# Editing an antibody Fv against lactoylglutathione lyase

The target is lactoylglutathione lyase from Pseudoalteromonas.

Target sequence: MQVDDIRVFVPCKNYQQSCDFYQALGFNVEPASGDLSIATSGECSLFLQRYYKKEFAENLMLQVCVLNINEAFNTISKLTHFDIRFEGIKQEPWGKVIYLWGPSGELLHITELN

Starting Fv, numbered sequentially along each chain: VH: EVQLQESGAELMKPGASVKISCKATGYTFTLAFMEWIKQRPGHSLEWIGEINPLRGTTYYNEKVKGKVTFTADASSNTAYMQLSSLTSEDSAVYYCARDGPGDRYWGQGTTLTVSS VL: DIELTQSPATLSVTPGDSVSLSCRASQSVNENLHWYQQKSHESPRLLIKYATTLLSGIPSRFSGSGSGTDFTLSINSVETEDFGVYFCQQTYDDYSTFGGGTKLDIK

Computed backbone of the complex, before any changes:
């Protein structure tokens, strides 16, 4: 099997809030149907799904690689009106990381790789 | 097209147990939850709970704990609800419903009558 | 558990009347509120999903509005086939609930 692409479905507890959140992170968010949006940044995309189960969402982890962790931290720190939680910048062996829990409980490893 | 076919009507005595089935077609059975809903004559719909057929994870309304058990058989695309220690209060129509992406679909209902 | 309160319990109308049915949640369910119609001896039929999205094949005289705790199902110019019981359901919580229903009767 040769894989051509991988796309992640993010289950959304509050669909519009999740769309607004990913747009505020810098994704271009466009509806694909009444129940699905595509969030795109460069060559990367993920799906925002109008269907939520805690079992699906709270066990989801993504590494989101960024060019500048300090710019990412500034962006995230301004998102005070979303149901999110994040930690300060941590130094890991592979890079600098912000652990960010999105509005549906999805865990984003915002990472500037070494 | 999505279809949910429930087992036929049941006439049971108090104290017995019954197992109601719901066979799913028209979608990938393990990619959606199966809900169960109770409706007594002249009453509202009562959510009993649901099962994740892929993992076997179950969620029960607190009011039915100890009364109801959900199972699922992915090889036959069939969900089951077992009711134990039947009483006249268990007499109702029982629906299964698909809880997944897209639209919600309901079975035709299974009438359970518990009489002495 | 999130309680859904529907009002009125019964609504008697003449065909051609326009009506509004209320569903109020005990806490916010965002847009995760669905409307069903149930006719005598039938399974419930989904009319509106996510508060406002009308399902394919449902007449345009039906519409839904609201978010958070207050939701409305509206029927413009009721027809004889619209009589029955209407239920709301929230799916915001892992433990779903239904409202008590509103019976729409012919006057």
């Amino acid at each position: 099997m040769q894989v051509d692409d991988i796309r992640v479905f993010v289950p959304c507890k509050n669909y519009q809030q999740s769309c607004d959140f990913y747009q505020a992170l810098g994704f271009n968010v466009e509806p694909a149907s009444g129940d699905l949006s595509i969030a795109t940044s460069g060559e990367c995309s993920l799906f925002l799904q109008r269907y939520y189960k805690k079992e699906f969402a709270e066990n989801l982890m993504l590494q989101v690689c960024v060019l500048n962790i300090n710019e990412a931290f500034n962006t995230i720190s301004k998102l005070t009106h979303f149901d999110i939680r994040f930690e300060g910048i941590k130094q890991e062996p592979w890079g600098k990381v912000i652990y960010l829990w999105g509005p549906s409980g999805e865990l984003l490893h915002i990472t500037e790789l070494n | 097209e999505v279809q949910l076919q429930e087992s036929g009507a049941e006439l049971m005595k108090p104290g017995a147990s019954v197992k109601i089935s719901c066979k799913a077609t028209g979608y990938t059975f393990t990619l959606a939850f199966m809900e169960w809903i109770k409706q007594r004559p002249g009453h509202s719909l009562e959510w009993i709970g649901e099962i994740n057929p892929l993992r076997g994870t179950t969620y029960y309304n607190e009011k039915v704990k100890g009364k109801v058990t959900f199972t699922a058989d992915a090889s036959s695309n069939t969900a089951y609800m077992q009711l134990s220690s039947l009483t006249s209060e268990d007499s109702a129509v029982y629906y299964c419903a698909r809880d997944g992406p897209g639209d919600r679909y309901w079975g035709q209902g299974t009438t359970l009558t518990v009489s002495s | 558990d999130i309680e859904l309160t529907q009002s009125p319990a019964t609504l008697s109308v003449t065909p051609g009347d326009s009506v509004s049915l209320s569903c109020r949640a005990s806490q916010s369910v965002n847009e995760n509120l669905h409307w069903y119609q149930q006719k005598s001896h039938e399974s419930p039929r989904l009319l509106i999903k996510y508060a406002t999205t009308l399902l394919s094949g449902i007449p345009s005289r039906f519409s839904g509005s609201g978010s958070g705790t207050d939701f409305t199902l509206s029927i413009n110019s009721v027809e004889t086939e619209d009589f029955g019981v209407y239920f709301c359901q929230q799916t915001y919580d892992d433990y779903s609930t239904f409202g008590g229903g509103t019976k729409l009767d012919i006057k």

All structures here are predicted, and each verdict on binding comes from scoring their interfaces, not from measurement.

## The VH loops and CDR-L2

Round 1. What does VH G100V, in CDR-H3, do?

Result: Predicted binding is greatly reduced. The glycine only grazes target Y51, and the valine variant cannot be placed reliably. The loop may need glycine's small size or backbone freedom. The starting design remains the parent sequence, which changes only when a variant outscores it.

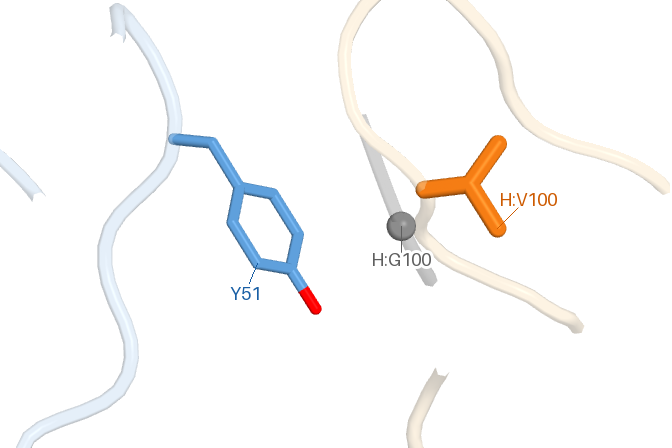
VH G100V beside target Y51, with the old side chain gray, the new one orange and target residues blue. Dashes in these pictures mark polar contacts in a single prediction; the text follows the consensus of the predictions, so the two can differ.

Round 2. How does VH E50W, in CDR-H2, fare?

Result: The edit is predicted to be neutral and is not kept. Glutamate forms a salt bridge with target K53, which tryptophan hardly reaches. Elsewhere, VL D93 gains a salt bridge with target K13, and VL D94 a hydrogen bond to the backbone of target K54. These gains may offset the loss.

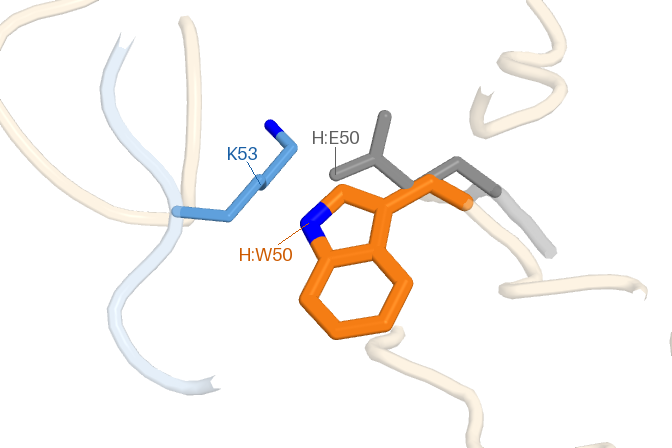
VH E50W with target K53.

Round 3. What follows from VH N52K, also in CDR-H2?

Result: The modelled interaction gets weaker, so the parent sequence stands. Asparagine hydrogen-bonds to target E55. Lysine might seem a natural partner for that acid, but the variant has no dependable pose, and the contacts leave the cause open.

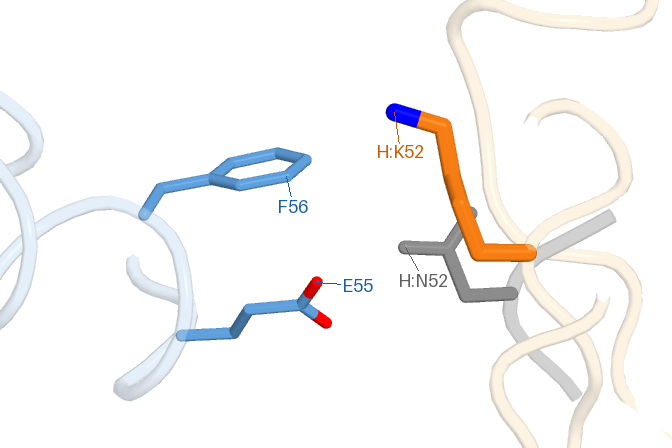
VH N52K with target E55 and F56.

Round 4. What happens with VH F33Y + VL Y50A, in CDR-H1 and CDR-L2?

Result: The calculation disfavors the pair, and both edits are dropped. In the parent sequence, VH F33 rests against target K53 and F56, while VL Y50 lies against target R50 and hydrogen-bonds to its backbone. One edit adds a hydroxyl and the other removes a ring. The new arrangement is uncertain, and either could be responsible.

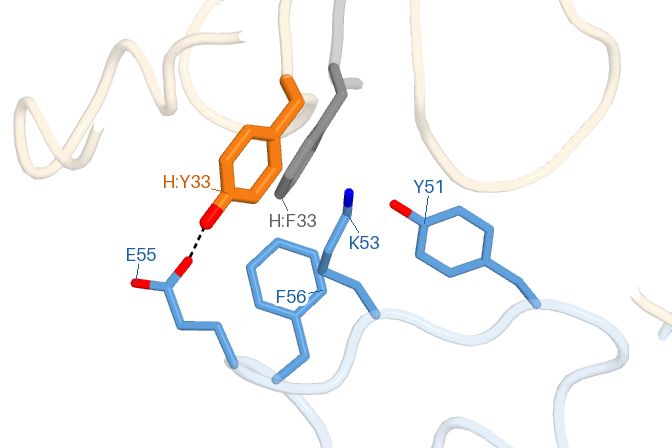
VH F33Y among target Y51, K53, E55 and F56.

Round 5. How does VH F33W do on its own?

Result: It is far inferior by the score and is discarded. Phenylalanine's packing on target K53 and F56 gives way to an unreliable model. Tryptophan is still aromatic, so its larger double ring may simply not fit.

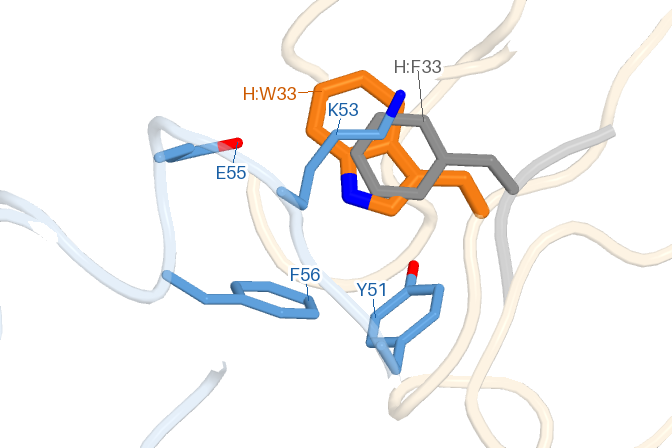
VH F33W among target Y51, K53, E55 and F56.

Round 6. What about VH F33D?

Result: This edit is predicted to be strongly deleterious, and VH F33 stays. Aspartate could in principle pair with target K53, but no convincing pose emerges. A short, charged group is probably a poor substitute for a nonpolar face against target F56 and the hydrocarbon stretch of target K53.

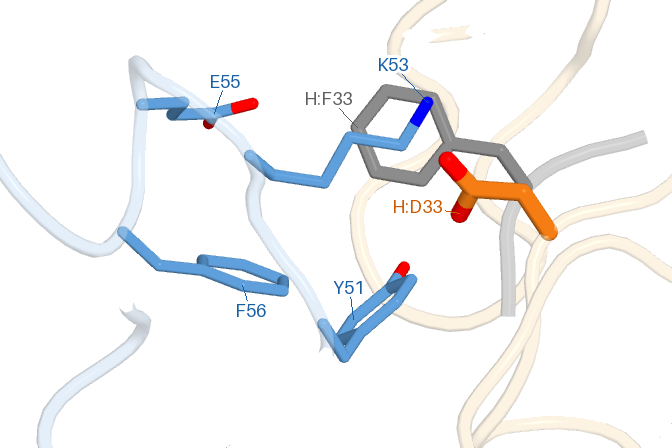
VH F33D among target Y51, K53, E55 and F56.

Round 7. What is the effect of VH D99M + VL Y50L, in CDR-H3 and CDR-L2?

Result: Predicted binding drops sharply, and neither edit is kept. VH D99 makes a salt bridge with target K53 and a backbone hydrogen bond with target Y51. Methionine lacks its charge, and leucine replaces the VL ring lying against target R50. The variant's position is uncertain, and the two effects cannot be separated.

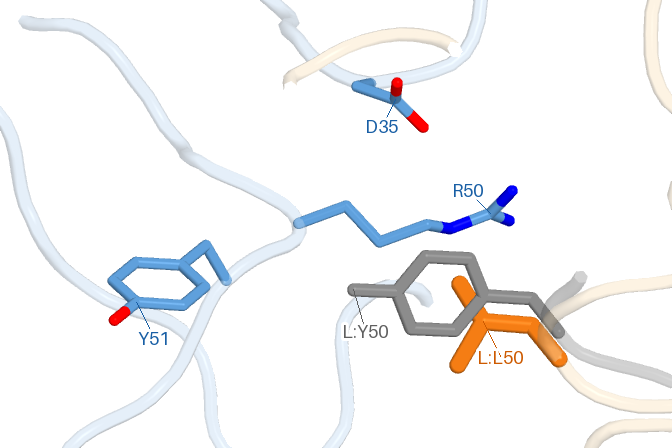
VL Y50L, with the variant laid onto the earlier design's pose, near target D35, R50 and Y51.

Round 8. How does the single edit VH D99I compare with the parent sequence?

Result: It is strongly disfavored by the calculation and is set aside. Its contacts cannot be assigned with confidence, but isoleucine cannot form aspartate's salt bridge with target K53. That loss, perhaps with crowding from the branched side chain, is a likely cause.

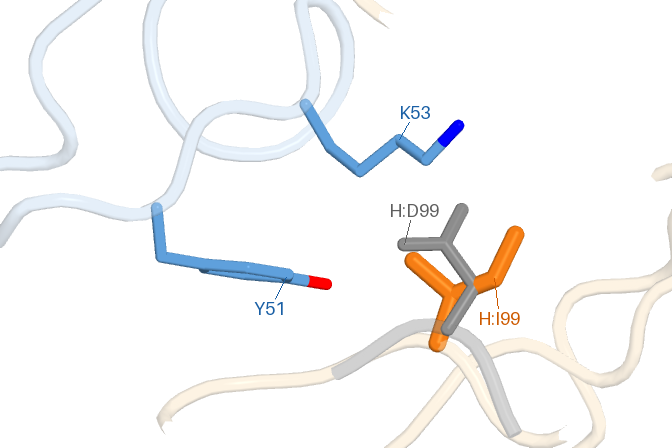
VH D99I with target Y51 and K53.

Round 9. What do the adjacent edits VH D99M + VH G100M produce?

Result: The modelled interaction gets much weaker, and the parent sequence stands. The acid facing target K53 and the glycine near target Y51 both become long and nonpolar, leaving no trustworthy pose. This agrees with rounds 1 and 8, though each edit's share is unknown.

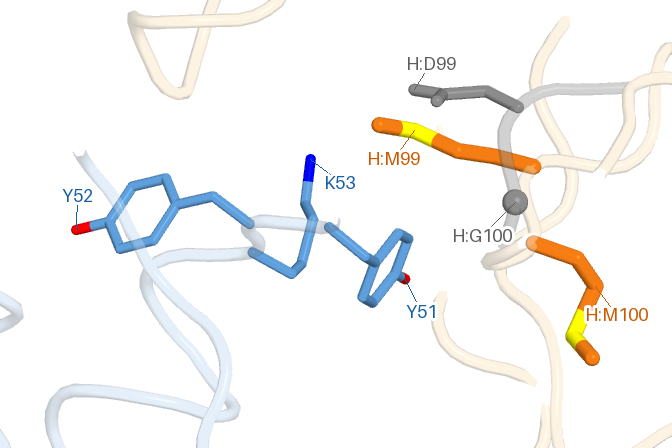
VH D99M + VH G100M with target Y51, Y52 and K53.

## The VL loops and CDR-H1

Round 10. What does VL Y50H, in CDR-L2, do?

Result: Predicted binding is essentially unchanged, and the tyrosine is retained. Histidine still lies against target R50 but lacks tyrosine's hydrogen bond to that residue's backbone. This suggests that the bond is dispensable when a flat ring maintains the packing.

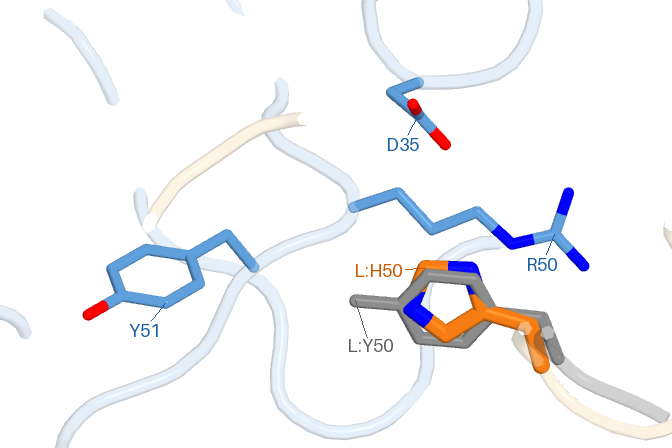
VL Y50H with target D35, R50 and Y51.

Round 11. How does VL D94I, in CDR-L3, fare?

Result: The variant is inferior by the score and is not carried forward. Aspartate sits against target K54, whereas isoleucine's placement is unresolved. A polar, acidic group may suit the surroundings of this lysine better, even without a salt bridge.

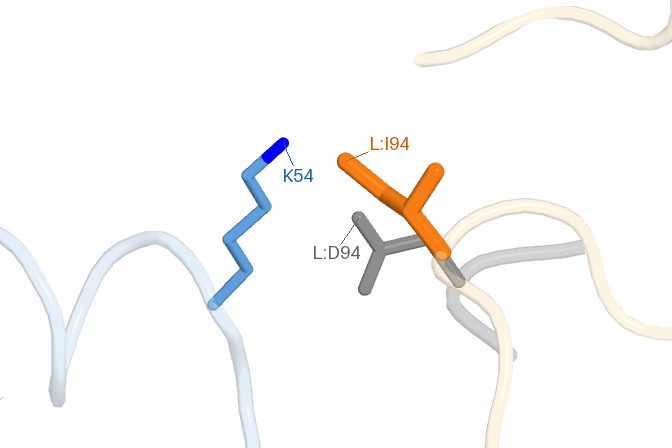
VL D94I with target K54.

Round 12. What comes of VH F33Q + VL Y50W?

Result: Together they are predicted to be highly deleterious, and both are dropped. Glutamine removes the ring against target K53 and F56, while tryptophan enlarges the one against target R50. No reliable complex results. Rounds 5 and 6 make the VH edit a suspect, but it is not isolated here.

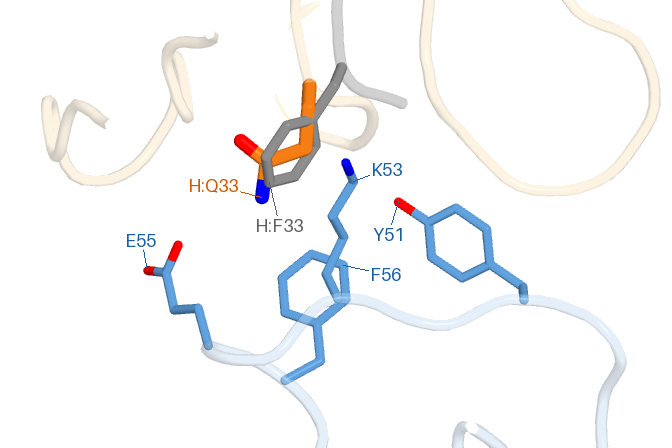
VH F33Q among target Y51, K53, E55 and F56.

Round 13. What happens with VL Y92L, in CDR-L3?

Result: Predicted binding is improved, and this variant becomes the parent sequence. Leucine packs against target K13, as tyrosine does, and VL D94 gains a hydrogen bond to the backbone of target K54. The smaller side chain may preserve the nonpolar contact while letting the loop settle differently.

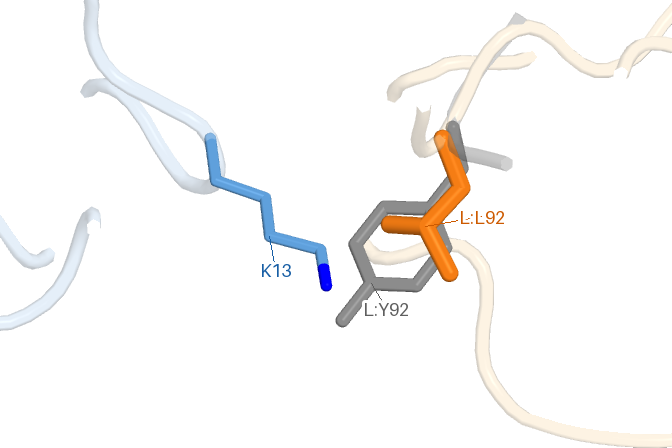
VL Y92L with target K13.

Round 14. What is the effect of VL E31V, in CDR-L1?

Result: The calculation favors it, and it joins VL Y92L in the parent sequence. Although the glutamate forms a salt bridge with target R50 in the starting design, after round 13 it merely brushes target N14. Valine packs against that asparagine.

Other contacts shift too. VL Y50 gains packing on target Y51 and moves its hydrogen bond from the backbone of target R50 to that of target Y52, while VL T53 comes to rest against target R50. VL N30 stops packing on target N14, and VL D94 loses its bond to target K54. The benefit may come from this wider rearrangement as well as from valine itself.

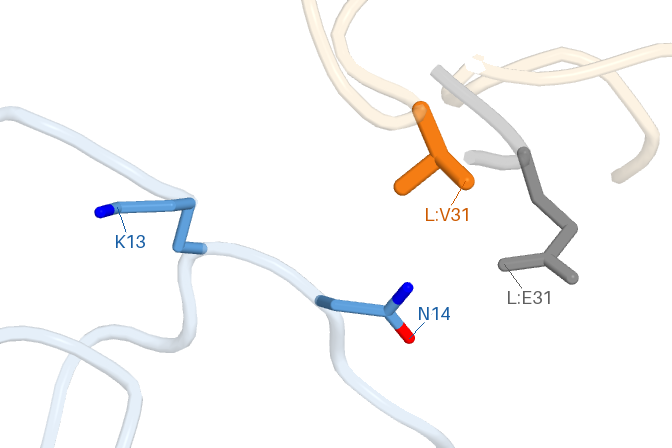
VL E31V with target K13 and N14.

## CDR-H2 and CDR-H3

Round 15. How does VH N52R + VH Y59H, in CDR-H2, fare?

Result: The pair is superior by the score, and both edits enter the parent sequence. The old residues each hydrogen-bond to target E55. Arginine instead lies against target F56, and histidine scarcely meets target E55. VH D99 also loses its backbone hydrogen bond with target Y51.

Arginine's flat guanidinium group often suits aromatic neighbors, which might distinguish it from the lysine of round 3. However, the background differs and neither edit is tested alone, so the credit belongs to the pair.

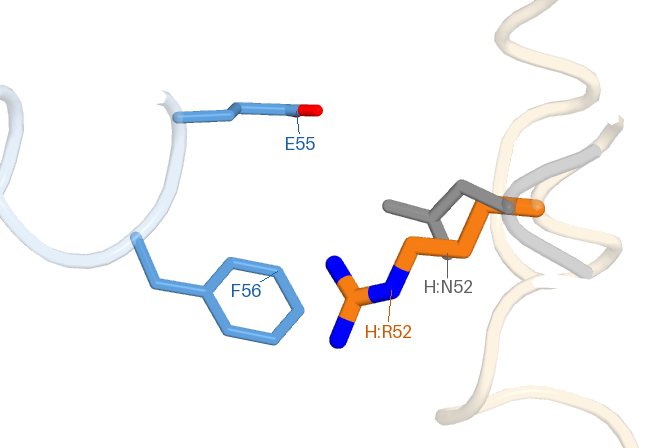
VH N52R with target E55 and F56.

Round 16. What does VH P101Y, in CDR-H3, do?

Result: Predicted binding is reduced, so the proline stays. Both side chains pack against target Y51. With tyrosine present, VH D99 gains a hydrogen bond and packing with target Y51 but loses its salt bridge with target K53. That charge pair appears to be worth more than its replacements.

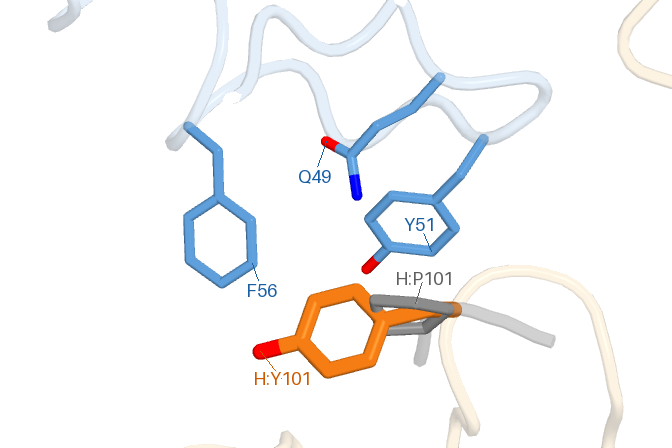
VH P101Y with target Q49, Y51 and F56.

## The whole interface

The best design carries VH N52R + VH Y59H + VL E31V + VL Y92L. It is far superior to the start by the score, and its interface is predicted with confidence.

Final sequence: VH: EVQLQESGAELMKPGASVKISCKATGYTFTLAFMEWIKQRPGHSLEWIGEIRPLRGTTHYNEKVKGKVTFTADASSNTAYMQLSSLTSEDSAVYYCARDGPGDRYWGQGTTLTVSS VL: DIELTQSPATLSVTPGDSVSLSCRASQSVNVNLHWYQQKSHESPRLLIKYATTLLSGIPSRFSGSGSGTDFTLSINSVETEDFGVYFCQQTLDDYSTFGGGTKLDIK

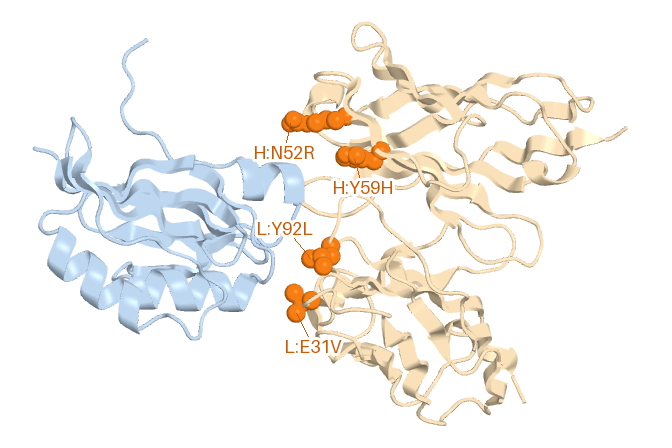
The final complex, with the target pale blue, the binder pale orange and side chains that differ from the start as orange spheres.

Around target K53 and F56, the predictions favor phenylalanine at VH 33 and aspartate at VH 99. The salt bridge from VH E50 seems more replaceable. Near target Y51, they favor keeping VH G100 and VH P101. Arginine at VH 52, against target F56, is favored together with histidine at VH 59.

On the VL side, the predictions favor aliphatic side chains at 92 and 31, against target K13 and N14 respectively, and tyrosine at 50, against target R50, where histidine is also tolerated. Hydrogen bonds from VL N30, N32 and T53 and a salt bridge from VL K49 to target D35 add to the modelled interface, though no edit tests them.

The calculation disfavors a larger ring or an acid at VH 33, nonpolar replacements for VH D99 or VL D94, extra bulk at VH 100 or 101, and lysine at VH 52.